Reading a minibinder interface on a BTB domain-containing protein

The starting design is a 75-residue minibinder that lays two helices across a largely helical surface of a BTB domain-containing protein from Aureobasidium pullulans.

Target: MTGHAAFARKFYNNPSTSDVTLTFGEERIHAHLDLLDEFSPVFRAAFKGDRFANAVTRDYAIQGYPQKVIHSMIRYVYGFELGLGEETTSEEDADFLLNVYLIGNEYKIQPLQAAAANLFEALLERVFYRDECQFKGIIETLLSFYRENELDEDLRGHWKGSTDYTLLGTVARFCDDRSS

Starting design: SMTPEERKRRMELVMEIAKNFNDTLEQIVDHLDEAVAEGKSPQEVKKRIKELLLELFAFNAKVEAQKDAIDEANA

A model of the two together, with the target as the first chain:
Amino acid sequence: MTGHAAFARKFYNNPSTSDVTLTFGEERIHAHLDLLDEFSPVFRAAFKGDRFANAVTRDYAIQGYPQKVIHSMIRYVYGFELGLGEETTSEEDADFLLNVYLIGNEYKIQPLQAAAANLFEALLERVFYRDECQFKGIIETLLSFYRENELDEDLRGHWKGSTDYTLLGTVARFCDDRSS
Amino acid sequence: SMTPEERKRRMELVMEIAKNFNDTLEQIVDHLDEAVAEGKSPQEVKKRIKELLLELFAFNAKVEAQKDAIDEANA
């Protein structure tokens, strides 16, 4: 995977080699079906199912997430590491990682969810000992998200999953850390 | 095959799961406000947050088991 992923970076958003187009808002990413299929059962089904408008048009619309989050998912598929912005607040970083975790769940890219959880744990570590107000801001970002999505059936199904990769499970692991 | 009573009970259990998440997060925020005002140590803060989250997970596991029992009975 690592060697294959490094090779795949060279094909990121390359219109001369791509065979599918991913669209979101006014943006397009030229993509490769074989690579998408390798990482995501959701993309696999979208392009190879019997009711297959996407398979005929070779076009797929990604909805429900900020464009930065969608870019991060697709870059991850092409072997780029998940990373945080350079001039973002801790709350912006938490919101971003929550959305990456959720898009990874929707498209069933479990390594992306794990990467988001690992970065979230590192964010907690960096912020907790430096500024308790910033740590509170991260928790409030999670609270705001869960309150806004309280009655969303898709999100409720997500809550039934393993706590090992939920961001609340990550907070619990951080607080149960061997630093005590 | 699920009865109206079972359907209503299942929805109540789902709502309880969501309420427990929200209540616990509010308690964590309140605890952080208290920690700032009272000068609690980082270790005290982490310990209480862990306790609240573990209690949440235990409560919601029990609620989920009741919901799953309804689902199993009607599978």

All structures and binding effects here are computed rather than measured, so they may be mistaken.

Target residues discussed here are numbered above 120, and lower numbers belong to the binder. Its first helix sets F21, L25 and L32 against nonpolar target side chains, while E26 and D33 form salt bridges with R147 and K136. Its second helix places K46 against F128 and Y129, and L53 against V171 and A172. Each mutant is made from, and compared with, the best design so far.

What happens with D33K and K46Q? The mutant ranks lower and has no reliable pose. Lysine at 33 would face the like-charged K136, and glutamine may not reproduce K46's packing and hydrogen bond to Y129. Either could be responsible.

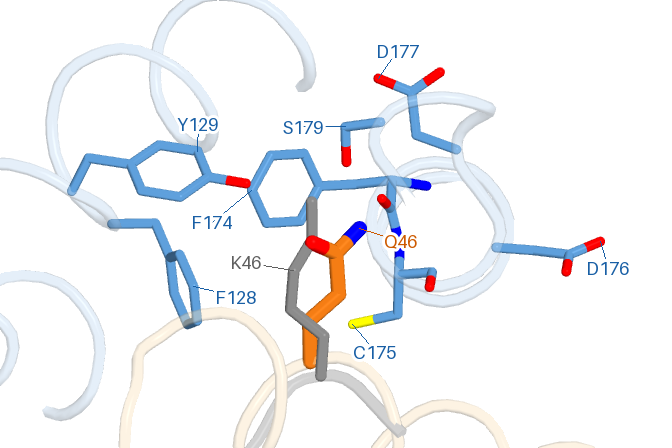
K46Q is overlaid on the earlier pose, with the old side chain gray, the new one orange and target residues, including F128, Y129, F174 and C175, blue. Each close-up shows one of several predicted models, with close polar atoms joined by dashes; a bond that most other predictions lack is treated as absent in the text.

How do F21V and V29L fare? Predicted affinity increases greatly, and both substitutions carry forward. V21 keeps phenylalanine's contacts with W159 and L168 and adds Y146, while the longer L29 reaches beyond K136 to I139 and E140. L25 also gains L142, suggesting that the first helix sits more snugly.

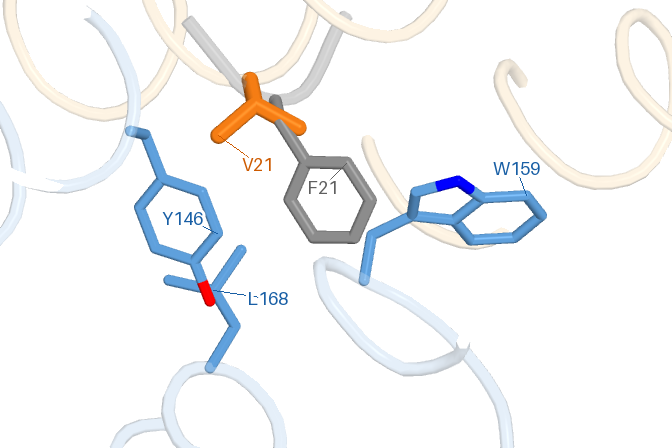
F21V is shown with target residues Y146, W159 and L168.

What about N22F with N60I? This mutant is expected to be a far weaker binder, and its placement is uncertain. N22 rests on L143, whereas N60 only grazes W159. A rigid ring at 22 may crowd the target helix.

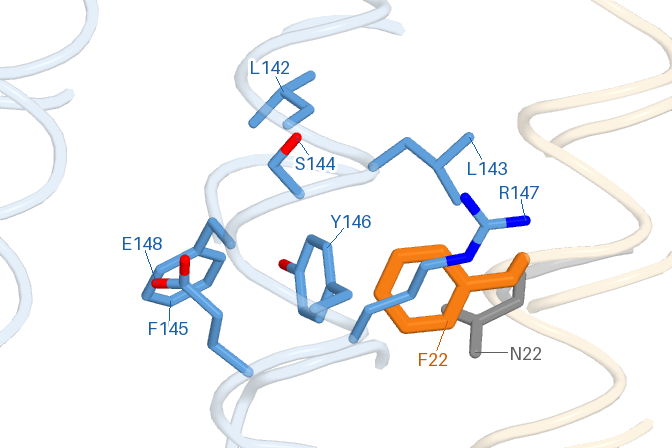
N22F is overlaid on the earlier pose near target residues L143, Y146 and R147.

Suppose V21F restores the ring, alongside N60Q? The result ranks far lower. F21 touches Y146 and L168 but loses W159, and Q60 makes no lasting contact. Because position 60 contributed little contact beforehand, bulk at 21 is the likelier cause.

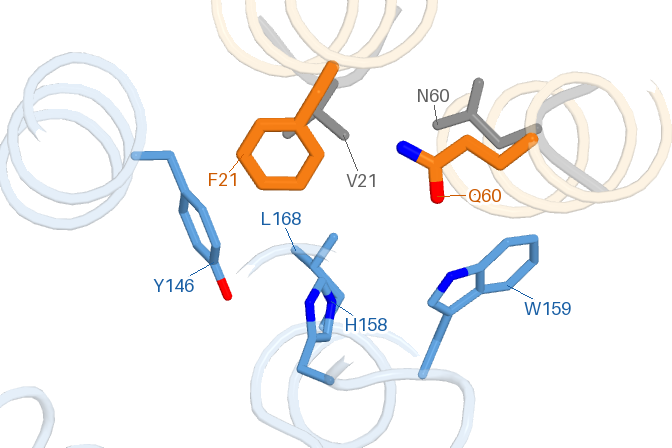
V21F and N60Q appear with target residues Y146, H158, W159 and L168.

What do E26W and K46Y do? They are predicted to impair binding severely, and no dependable pose emerges. Tryptophan cannot replace E26's salt bridge with R147, and a stiff tyrosine may not fit where the flexible lysine lies among F128, Y129, F174 and C175.

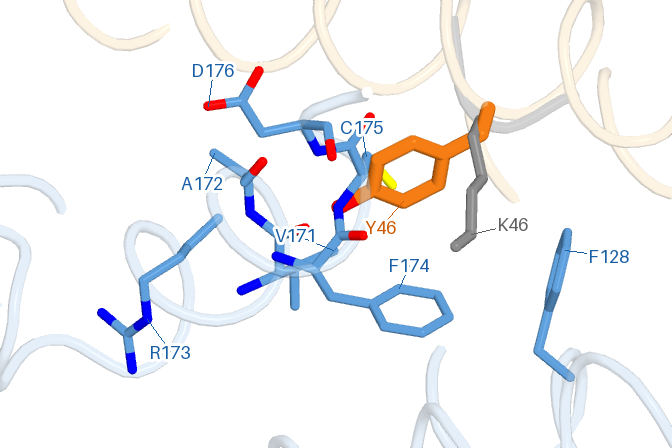
K46Y is overlaid on the earlier pose beside target residues F128, F174 and C175.

How does L53F with K67G compare? It is far inferior by the score and cannot be placed reliably. L53 lies against V171 and A172, where a ring may lack room. K67 only brushes E153, but glycine could destabilize the binder's helix.

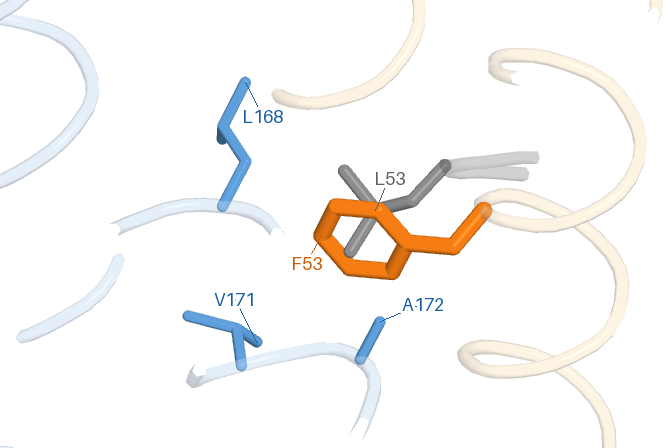
L53F is shown with target residues L168, V171 and A172.

What follows from R10E, K46Y and N60I? Predicted affinity decreases sharply, and the pose is unresolved. R10E would turn a salt bridge with E153 into repulsion. The other two substitutions have each appeared in a poor mutant, so the cause stays ambiguous.

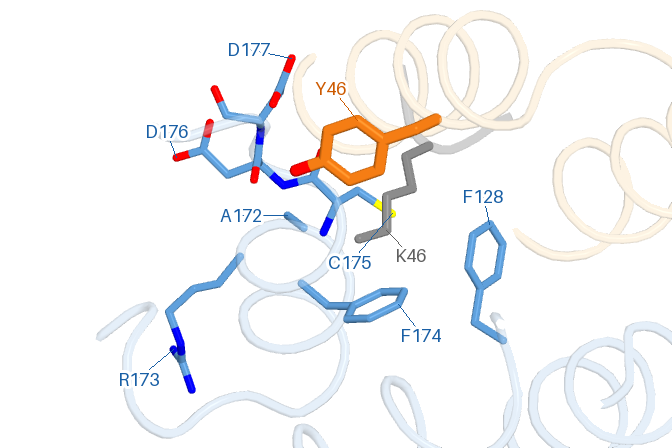
K46Y is overlaid on the earlier pose among target residues F128, F174, C175 and D176.

And V21W, A61I and E64Y together? They rank far lower, with no trustworthy pose. Beforehand, A61 has no steady target contact and E64 only skims W159 and K160. That points tentatively to tryptophan overfilling the space between Y146, W159 and L168.

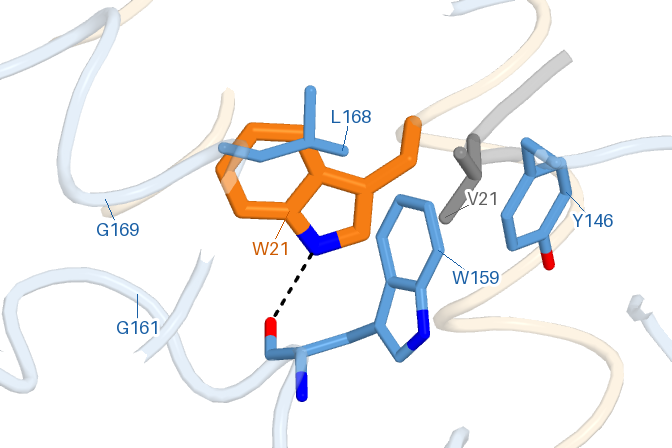
V21W appears with target residues Y146, W159 and L168.

Where do N22S and V36E lead? Predicted affinity stays about the same, and neither is kept. Serine only grazes L143 and R147, while E36 puts a negative charge near E132, where valine had packed. Both changes look unfavorable, so the contacts do not explain the tolerance.

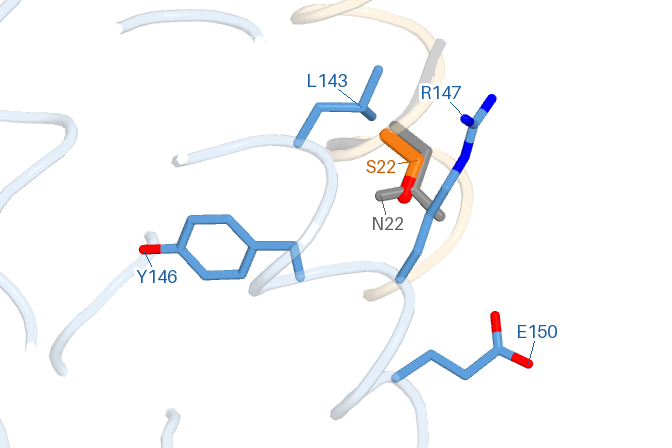
N22S is shown with target residues L143, Y146, R147 and E150.

What if A18N, N22I and I49F are combined? The mutant ranks higher and becomes the best design so far. N18 keeps alanine's contact with E150 and adds a hydrogen bond to R156. I22 extends the packing from L143 to Y146 and R147, plausibly suiting their nonpolar portions. F49 covers F135 and C175 as isoleucine did, and K46 gains a salt bridge with E125. No single substitution can be credited.

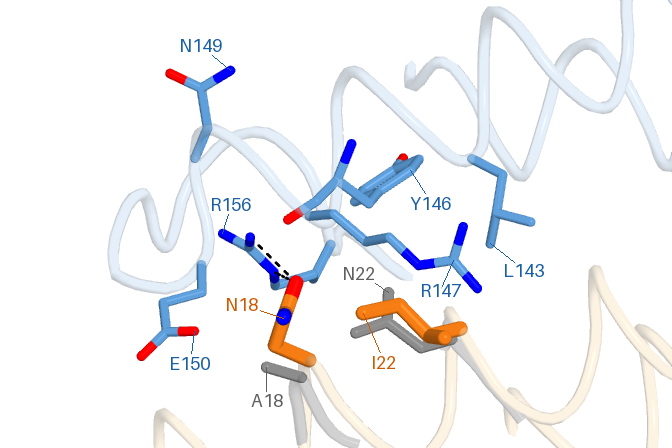
N22I and A18N appear with target residues L143, Y146, R147, E150 and R156.

What is the effect of L53V and K67R? A weaker binder is expected. Arginine preserves the salt bridge with E153, but the shorter V53 loses V171 and holds only A172. Nearby, F49 loses C175, so looser packing is the probable cost.

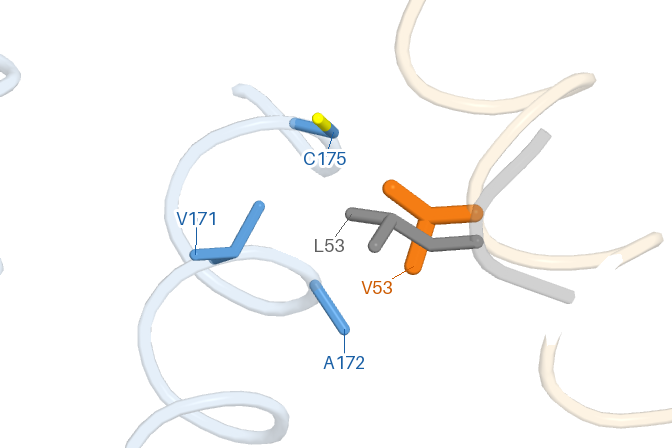
L53V is shown with target residues V171, A172 and C175.

How about D33N with E64L? Predicted affinity decreases. The salt bridge from position 33 to K136 becomes a hydrogen bond, while position 64 stays in glancing contact with K160. The lost charge pair seems the simplest explanation, although E64L also removes an acid near a target lysine.

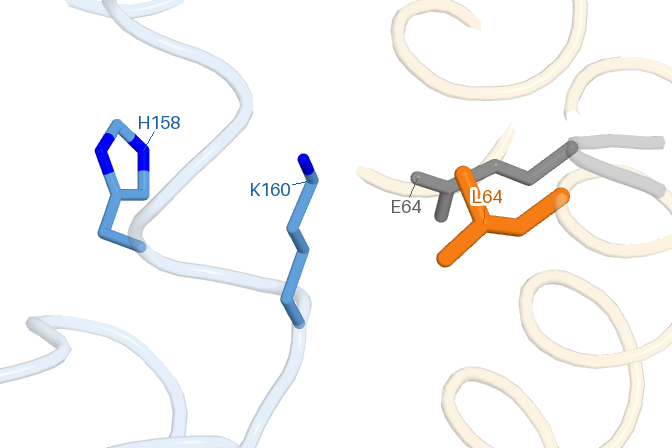
E64L appears with target residues H158 and K160.

What comes of I22D and K46Y? The mutant is far inferior by the score and finds no convincing pose. Aspartate would put a charge where isoleucine covers L143 and Y146. Tyrosine gives up K46's salt bridge with E125 and may disrupt its hydrogen bonds to Y129 and the F174 backbone.

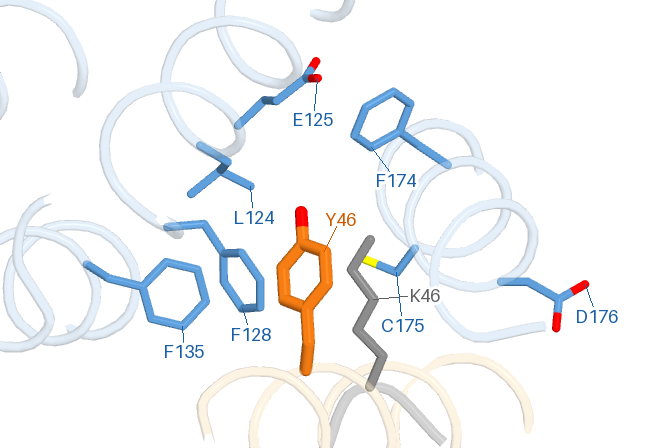
K46Y is shown with target residues E125, F128, F174 and C175.

Where do N18F, L56G and F57M leave the design? It ranks far lower, with its position on the target in doubt. Phenylalanine cannot make N18's hydrogen bond to R156. L56 only brushes L168, but glycine may loosen the helix, and methionine may not match F57's coverage of H158, W159, L168 and A172.

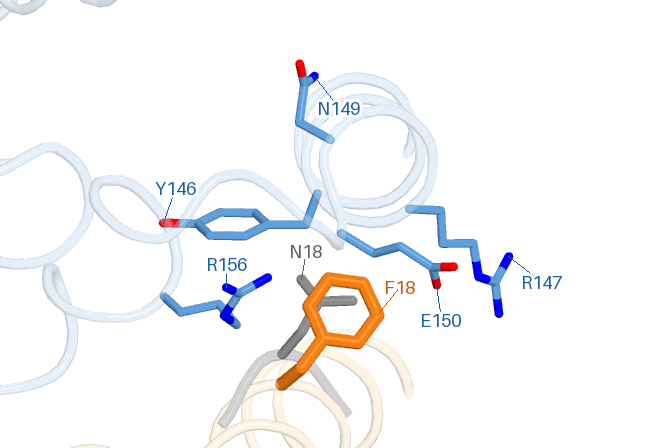
N18F appears with target residues Y146, E150 and R156.

What happens when K46Q joins L53Y? The pair is predicted to impair binding greatly. Q46 still touches F128 and Y129 but loses lysine's salt bridge and hydrogen bonds. Y53 gains contacts, including a hydrogen bond to the L168 backbone, yet P42 and V45 lose F128. The new contacts apparently cannot offset the losses around position 46.

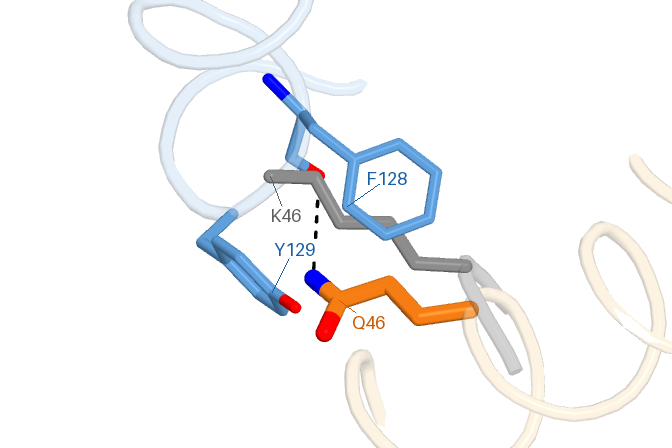
K46Q is shown with target residues F128 and Y129, with the old binder overlaid on the new pose.

What do three aromatics, L32Y, D33W and K67Y, bring? Predicted affinity decreases steeply. Y32 keeps F135 and trades K136 for F128 and E132. W33 merely rests on K136, and Y67 hydrogen bonds to E153, so both surrender salt bridges. Extra aromatic surface seems a poor replacement for charge pairing here.

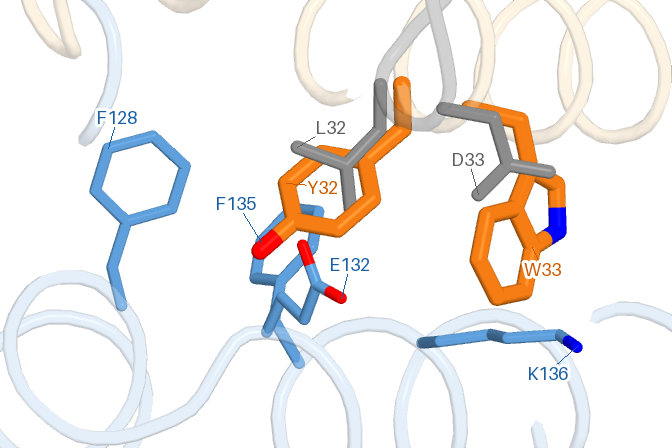
L32Y and D33W appear with target residues F128, E132, F135 and K136.

How do N18A and V21D fare? The mutant is superior by the score, and both substitutions are kept. A18 still touches E150 but gives up the hydrogen bond to R156. D21 forms a salt bridge with that arginine while retaining valine's contacts with Y146 and L168, and elsewhere D68 pairs with K160. Aspartate plausibly offers both a compact fit and a complementary charge.

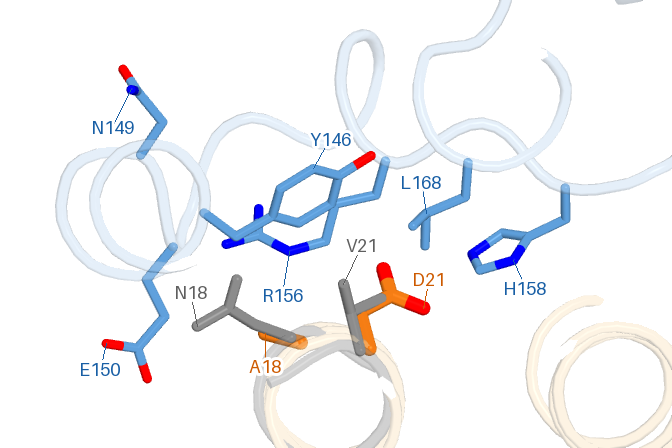
V21D and N18A are shown with target residues Y146, E150, R156 and L168.

This last mutant is the best overall. It ranks far higher than the start, has a confidently predicted interface, and carries F21D, N22I, V29L and I49F.

Final design: SMTPEERKRRMELVMEIAKNDIDTLEQILDHLDEAVAEGKSPQEVKKRFKELLLELFAFNAKVEAQKDAIDEANA

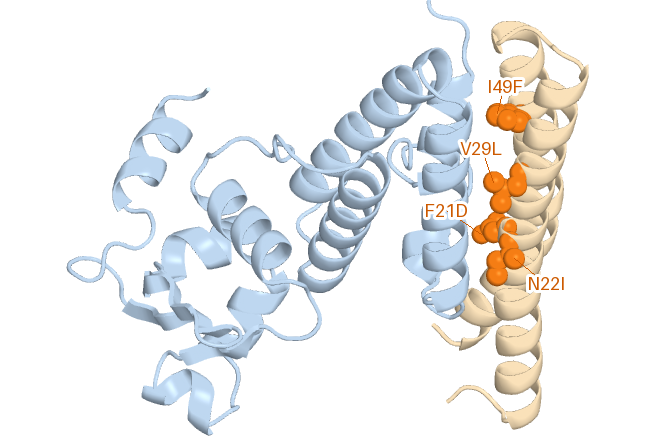
The final complex shows the target in pale blue and the binder in pale orange, with side chains that differ from the start as orange spheres.

The predictions favor a nonpolar core of moderately sized side chains: I22, L25 and L29 along the target helix from K136 to R147, L32 on F135, and leucine at 53 against V171 and A172, flanked by F49 and F57. Position 21 does best with something compact, with aspartate able to reach R156. Around this core, they favor complementary charges, especially lysine at 46, which combines packing, hydrogen bonds and a salt bridge with E125. Acids at 26 and 33 face R147 and K136, and basic residues at 10 and 67 face E153.

The predictions argue against aromatic rings at 21, 22, 46 and 53, shortening L53, giving up those salt bridges, and putting glycine in the second helix. Since every mutant combines substitutions, each of these preferences remains an inference.